# Shaping an antibody Fv against a CHC2-type zinc finger protein

The target is a zinc finger CHC2-type domain-containing protein from Pseudomonadota.

Target sequence: MRYVSSSSGVIKPVCAFRRDRLPLPTKYYQEQGLVLKGGGEWKSAVCPFHDDSTPSLRVKTETGAFRCMVCSAHGGDVLAFHMQRYNLPFVAAARALGAWGLPK

Starting Fv, numbered sequentially along each chain: VH: QVQLVQSGAEVKKPGASVKVSCKASGYNFTNYTMHWVRQAPGQGLEWMGYIDPGDGYTKYNEKFKGKATMTSDTSASTAYMELSSLRSDDTAVYYCAREKPTRPNSLAYWGQGTTVTVSS VL: DIVMTQSPSTLSASVGDRVTITCKASQSIYKLLAWYQQKPGKAPKLLISDANKLQSGVPSRFSGSGSGTEFTLTISSLQPDDFATYFCQQGYILPLTFGQGTKLEIK

Predicted complex (target, then binder):
């Protein structure tokens, strides 16, 4: 059996990604300063990944998926967006979004 | 050229309120968040929160919830911050600031500051 | 909240000196650190973002380095215009937090 412990010999719980703790996409994108425009599944916003004053980013508010029609930045959820915008590894972005903790 | 021009200095008594303005020019006001930062005399800088002028969404540092109210007027390209129930420890310089989108949470553009003095 | 601690609080130096200001974060902020310069009666001015990315118009004698919890701002050859207070600021987790400042004075 592999022993997982601190320097004190105490067995510690292992944290994991909690997808259920990710912020709701609309709230998250508002906190990123994106003004979401349009009435359909895919909203438009000014892309933060390149210097652009024209709304070229497409965001799906149900899932958090995004794609820029100009610079091709894209991802499947708000975690991917956060990783790319802040240049963070997976665990760091999950922690910043409150999605890193004890498993269910 | 991005410019942020703030309203003039204010002297207030404890218990009063004050509304500081920040007029933006040189960019599309509704496309960028506006941050507010305070600096007490001889002290460091303290982030107060931001407003998204496009839809009025606000995020406050928990320390300033109930003290500060951030609003904007898109037709005037102006952000506002109102401080209520002023106390002497609210004496500070208050700055508006804006980030560059490609460098989030780094404040590239600053207003000149508004001095608020609260004295009994 | 992430606590940012600068050292030294005050630094005396002469024109031409190399100076280094240190900033320590209470937890890893990766490279999400900015440096600002502030002169008396003026707003802060952004010098460096993302630990080491120099802002346009900032003289090349300014440089930044570090990642994780420890960061430095270096001025390679101090000029008269550089006497000011310097602040670091983390951008990893809200609320944004600043160091207490380092006052750079003429010796």
């Amino acid at each position: 059996m592999r022993y997982v412990s601190s320097s004190s010999g105490v067995i510690k719980p292992v944290c994991a990604f909690r997808r259920d703790r990710l912020p709701l996409p609309t709230k998250y994108y508002q906190e990123q300063g994106l003004v979401l425009k349009g009435g359909g599944e895919w909203k438009s916003a000014v892309c933060p990944f390149h210097d652009d004053s024209t709304p070229s980013l497409r965001v799906k508010t149900e899932t958090g998926a995004f794609r820029c029609m100009v610079c091709s930045a894209h991802g499947g959820d708000v975690l991917a967006f956060h990783m790319q915008r802040y240049n963070l590894p997976f665990v760091a972005a999950a922690r910043a979004l409150g999605a890193w903790g004890l498993p269910k | 050229q991005v410019q942020l021009v703030q309203s003039g200095a204010e002297v207030k008594k404890p218990g009063a309120s004050v509304k500081v303005s920040c007029k933006a020019s040189g960019y599309n006001f509704t496309n960028y968040t506006m941050h507010w930062v305070r600096q007490a005399p001889g002290q460091g800088l303290e982030w107060m929160g931001y407003i998204d002028p496009g839809d009025g969404y606000t995020k406050y540092n928990e320390k300033f919830k109930g003290k500060a109210t951030m609003t904007s007027d898109t037709s005037a390209s102006t952000a506002y911050m109102e401080l209520s129930s002023l106390r002497s420890d609210d004496t500070a310089v208050y700055y508006c600031a804006r980030e560059k989108p490609t460098r989030p949470n780094s404040l590239a553009y600053w207003g000149q500051g508004t001095t608020v003095t609260v004295s009994s | 909240d992430i606590v940012m601690t600068q050292s030294p609080s005050t630094l005396s130096a002469s024109v031409g000196d190399r100076v280094t200001i240190t900033c320590k974060a209470s937890q890893s902020i990766y490279k999400l650190l900015a440096w600002y310069q502030q002169k008396p009666g003026k707003a802060p001015k952004l010098l460096i973002s993302d630990a080491n990315k120099l802002q346009s118009g900032v003289p090349s004698r300014f440089s930044g380095s570090g990642s994780g919890t420890e960061f430095t701002l270096t001025i390679s050859s101090l000029q008269p215009d550089d006497f000011a207070t310097y602040f670091c600021q983390q951008g990893y987790i809200l609320p944004l937090t600043f160091g207490q400042g380092t006052k750079l004075e003429i010796k």

All structures and effects on binding described here are computed predictions, not measurements.

## Contacts with the target's helices

What happens with heavy K to S at position 59 and E to D at 99, plus light Y to L at 30 and L to Y at 32?

Result: Predicted affinity is far lower, so the starting design remains the parent, the base for the next variant. In it, heavy K59 and E99 form salt bridges with target E31 and R85, while light Y30 and L32 pack around target L88. The variant cannot be placed reliably, and no single swap can be blamed.

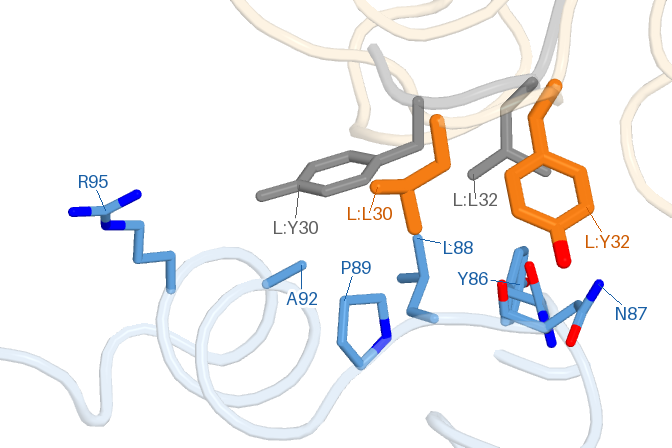
Light Y to L at 30 and L to Y at 32, overlaid on the parent's pose near target Y86, L88 and P89, with old side chains gray, new ones orange and target residues blue. Dashes in these pictures mark polar contacts in a single prediction; a bond that most other predictions lack is treated as absent in the text.

How about heavy T to V at position 33 and Y to D at 57, with light Y to R at 92 and I to T at 93?

Result: Again predicted affinity is far lower, and the parent stays. In the parent, heavy T33 touches target G33, heavy Y57 hydrogen-bonds to target E31, and light Y92 and I93 cover a patch formed by target L88, A92 and A96. An acid beside E31 or a charge on that nonpolar patch could be costly, but without a trustworthy pose these are guesses.

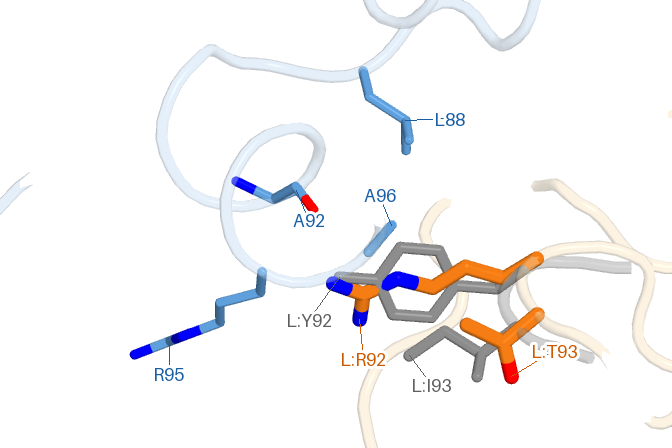
Light Y to R at 92 and I to T at 93, overlaid on the parent's pose beside target L88, A92 and A96.

What does light L to K at position 94 do?

Result: Predicted affinity is higher, and this variant becomes the parent. The leucine has no lasting contact with the target, whereas the lysine hydrogen-bonds to the backbone of target E31. Its long, amine-tipped side chain probably supplies both the reach and the donor that leucine lacks.

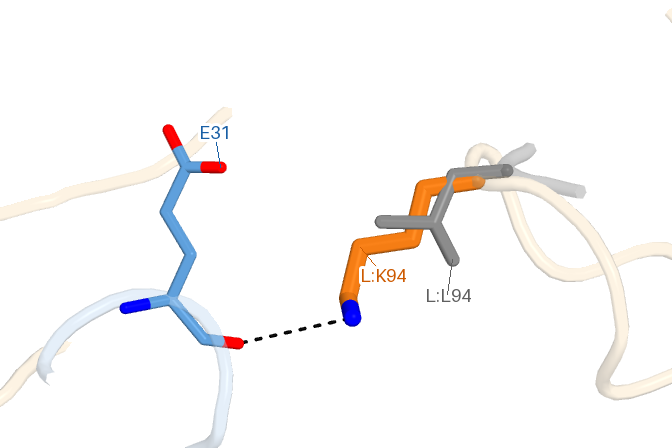
Light L to K at 94, with target E31.

## The light chain's patch and the first heavy loop

What follows from light Y to V at position 92?

Result: The variant has lower predicted affinity and is dropped. The tyrosine lies against target L88 and A96 and hydrogen-bonds to the backbone of target A92. Valine keeps none of this, apparently being too short to span the gap.

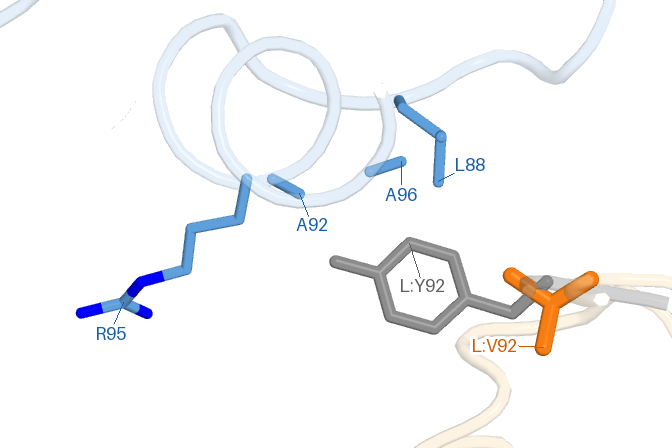
Light Y to V at 92, facing target L88, A92 and A96.

And light L to F at position 32?

Result: Predicted affinity is about the same, so the parent keeps its leucine. That residue touches target Y86 and L88, while phenylalanine touches only Y86, and light Y92 also loses contact with target A96. The larger ring seems tolerated without adding anything.

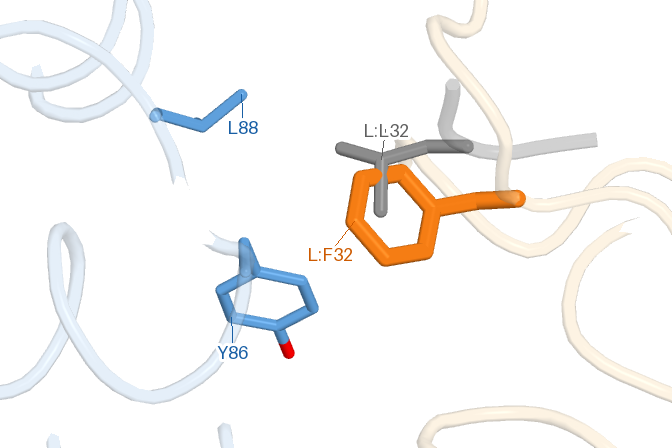
Light L to F at 32, beside target Y86 and L88.

What if heavy N to Y at position 28 and T to I at 30 accompany light Y to R at 92 and I to W at 93?

Result: Far lower predicted affinity leaves the parent in place. There, heavy N28 grazes target K37, heavy T30 hydrogen-bonds to it, and the light pair covers the nonpolar patch. No dependable pose emerges for the variant. Both variants carrying light R92 fare badly, which makes it a suspect, but it is never tested alone.

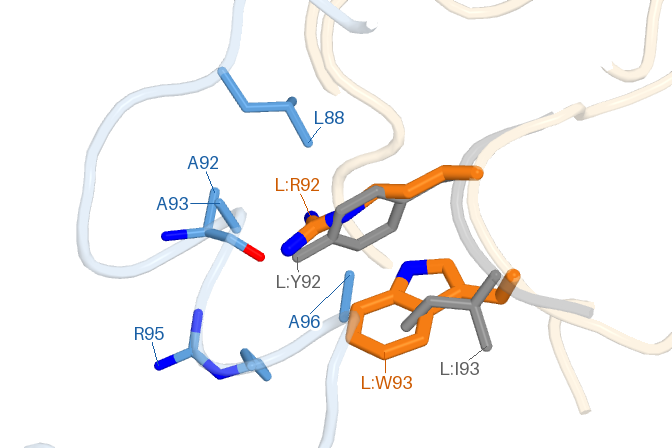
Light Y to R at 92 and I to W at 93, overlaid on the parent's pose near target L88, A92, R95 and A96.

How does heavy T to V at position 30 fare?

Result: There is little change in predicted affinity, and threonine stays. Valine has a similar shape but no hydroxyl, so the hydrogen bond to target K37 gives way to glancing contact with target V35 and K37. That bond appears to contribute little.

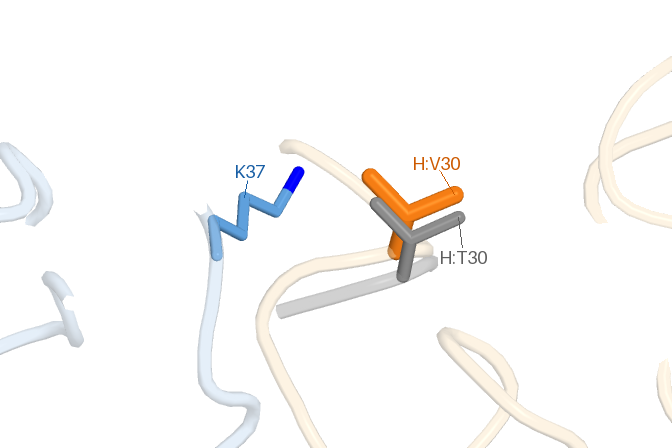
Heavy T to V at 30, next to target K37.

What about light Y to L at position 92?

Result: Predicted affinity holds roughly level, and the parent is unchanged. Leucine gives up the backbone bond to target A92 and the contact with target A96, yet still rests on target L88. Since valine loses that too, reaching L88 looks like this position's main job.

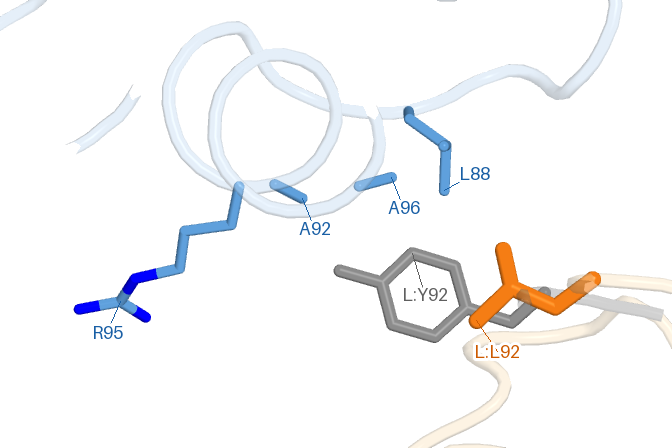
Light Y to L at 92, with target L88, A92 and A96.

## Around target G33 and V35

What comes of heavy T to V at position 33 alone?

Result: Predicted affinity is far higher, making this the new parent. Both side chains sit against target G33, so the contacts alone do not explain the gain. Plausibly, a methyl is easier to bury against glycine than a hydroxyl. This same swap belongs to an earlier, much poorer combination, so a group's outcome is no verdict on each member.

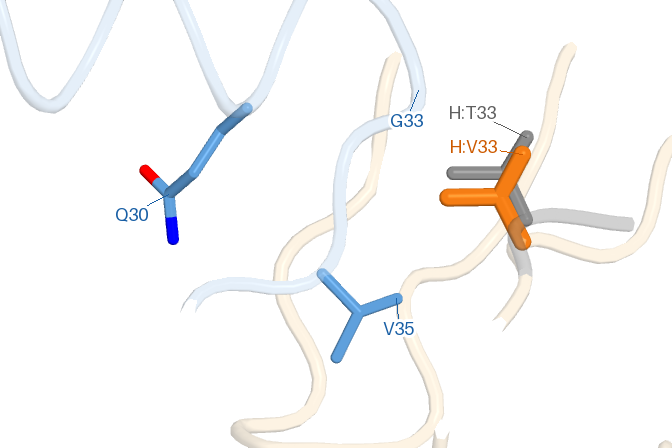
Heavy T to V at 33, near target Q30, G33 and V35.

Where does heavy D to N at position 52 lead?

Result: With predicted affinity essentially unchanged, the parent stays. Aspartate packs against target V35, while the neutral asparagine only skims target Q30 and G33 through V35. Heavy Y32 also loses target V46, and the salt bridges from heavy K59 and E99 disappear, suggesting that they are dispensable in this setting.

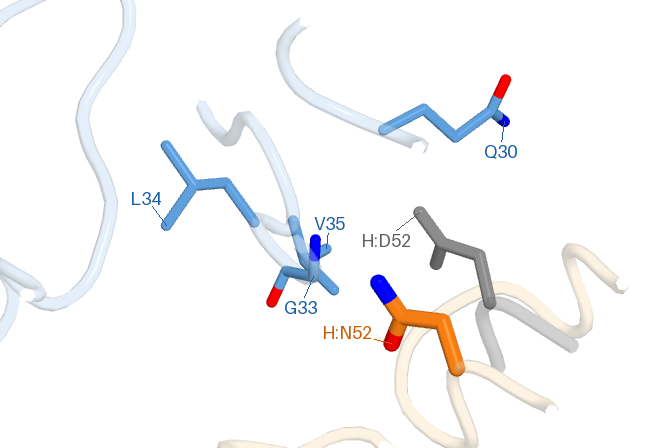
Heavy D to N at 52, alongside target Q30, G33, L34 and V35.

What if heavy D to N at position 52 comes with heavy G to I at 54, heavy P to R at 104 and light Y to L at 92?

Result: This variant has higher predicted affinity, and all four swaps carry forward. Heavy N52 keeps contact with target V35, and heavy I54 now packs there too, where glycine hardly reaches. Heavy R104 trades proline's packing on target R85 and Y86 for packing and a backbone hydrogen bond at Y86. Light L92 holds target L88, and heavy T102 gains a hydrogen bond to target D51. The swaps at heavy 52 and light 92 are each neutral alone, so heavy I54 and R104 are likelier contributors, though neither is isolated.

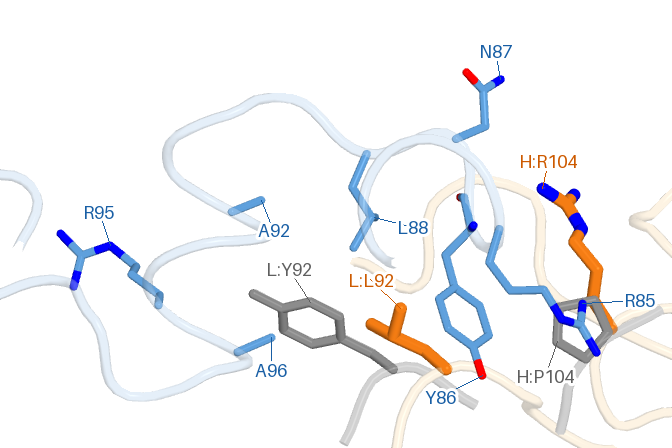
Heavy P to R at 104 and light Y to L at 92, with target R85, Y86, L88 and A92.

What is the effect of heavy V to T at position 33 and I to G at 54, with light L to Y at 92 and K to L at 94?

Result: Predicted affinity is much lower, and the parent stands. Heavy T33 still meets target G33, but heavy G54 scarcely reaches target V35, and light L94 loses lysine's faint contact with target E31. Heavy Y50 and T102 stop packing against target G33 and D51, respectively. Light Y92 regains its old contacts, evidently without compensating. The loss fits the earlier gains from heavy V33 and light K94, though it cannot be divided among the swaps.

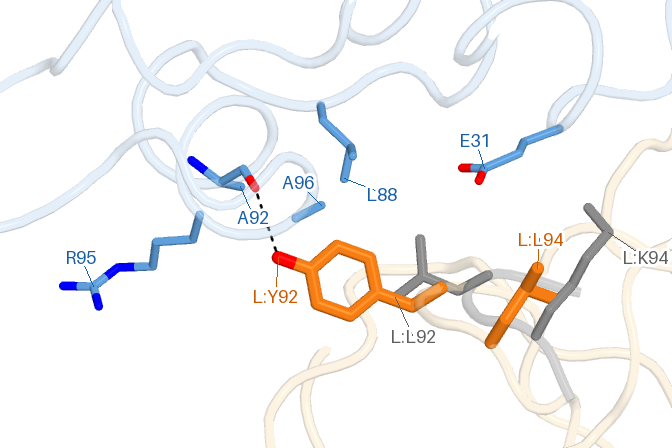
Light L to Y at 92 and K to L at 94, with target E31, L88, A92 and A96.

## Target L88 and the loop from V46 to S53

How does light L to M at position 92 compare?

Result: The two have similar predicted affinity, and leucine is retained. Methionine also lies against target L88, supporting the idea that various nonpolar side chains serve if they are long enough.

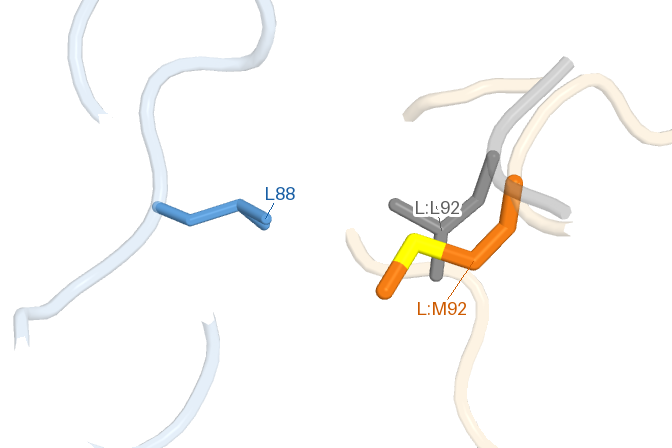
Light L to M at 92, against target L88.

What do heavy N to Q at position 52, K to R at 100, P to L at 101 and T to D at 102 do together?

Result: They give far lower predicted affinity and are discarded. Heavy Q52 still touches target V35. Heavy R100 turns a faint contact with target D51 into a salt bridge, and heavy L101 keeps target P48 while adding target L34, V46 and a backbone-mediated bond to R85. However, heavy T102 lies along target P48 through D51 and hydrogen-bonds to D51, whereas heavy D102 touches only H50 and D51, putting like charges together. Heavy D55 also loses its bond to target Q30, and light Y30 leaves target P89. Repulsion and the loss of proline's rigidity may outweigh the added contacts.

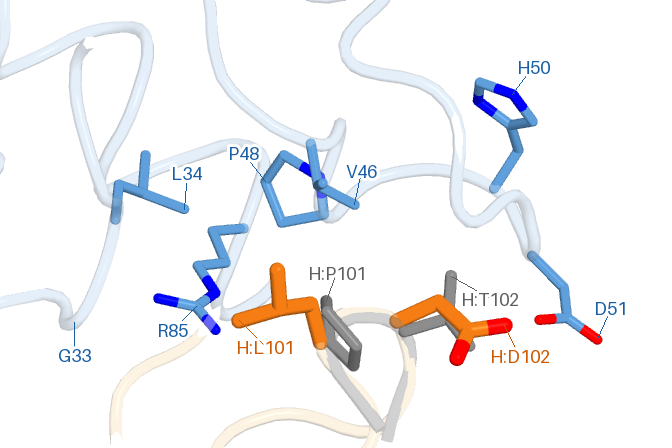
Heavy T to D at 102 and P to L at 101, among target V46, P48, H50, D51 and R85.

And heavy Y to R at position 32?

Result: Predicted affinity is far lower, so tyrosine stays. Arginine preserves the contact with target V46 and adds a hydrogen bond to the backbone of target D52, while heavy N31 gains one to the backbone of target S53. These contacts do not explain the drop, though partly burying a charge against valine might.

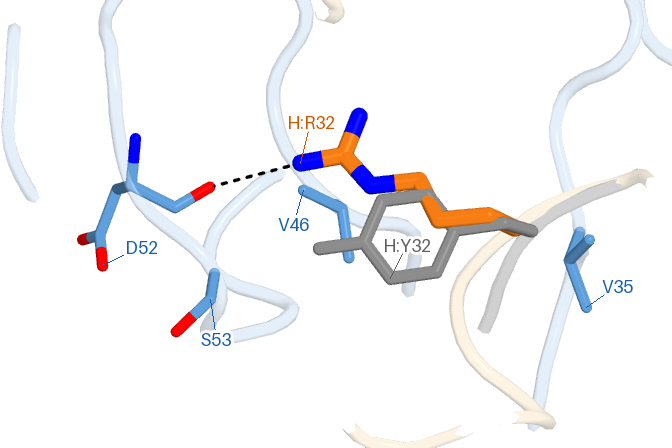
Heavy Y to R at 32, near target V46, D52 and S53.

## The whole interface

The best design has far higher predicted affinity than the start and a confidently modelled interface. It carries heavy V33, N52, I54 and R104, with light L92 and K94.

Final Fv: VH: QVQLVQSGAEVKKPGASVKVSCKASGYNFTNYVMHWVRQAPGQGLEWMGYINPIDGYTKYNEKFKGKATMTSDTSASTAYMELSSLRSDDTAVYYCAREKPTRRNSLAYWGQGTTVTVSS VL: DIVMTQSPSTLSASVGDRVTITCKASQSIYKLLAWYQQKPGKAPKLLISDANKLQSGVPSRFSGSGSGTEFTLTISSLQPDDFATYFCQQGLIKPLTFGQGTKLEIK

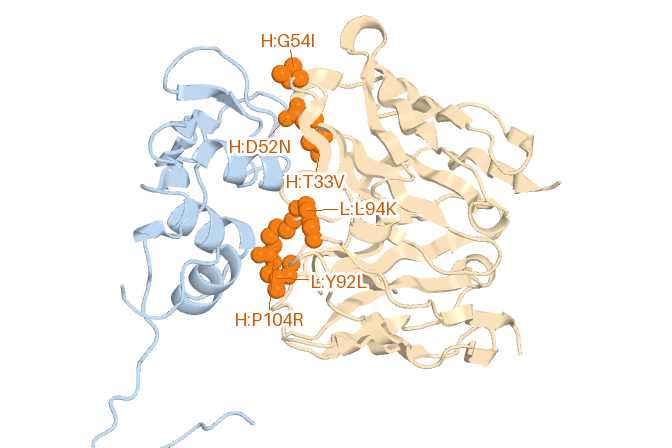
The final complex, with the target pale blue, the binder pale orange and side chains that differ from the start as orange spheres.

What does this target want? The predictions favor nonpolar side chains against its G33 to V35 stretch, most clearly valine at heavy 33 and possibly isoleucine at heavy 54. At light 92 they favor a side chain that reaches target L88, whether tyrosine, leucine or methionine. Lysine is preferred to leucine at light 94, although its contact with target E31 is marginal in the final model.

The favored design also keeps heavy Y32 on target V46, heavy P101 and T102 along target P48 to D51, heavy R104 at target Y86, and heavy Y50, D55 and Y57 around target Q30 and E31.

The predictions argue directly against valine at light 92 and arginine at heavy 32. Less certainly, because those swaps come in groups, they discourage arginine at light 92 and acids facing target E31 or D51. Throughout, they appear to reward matching the local chemistry more than simply adding contacts.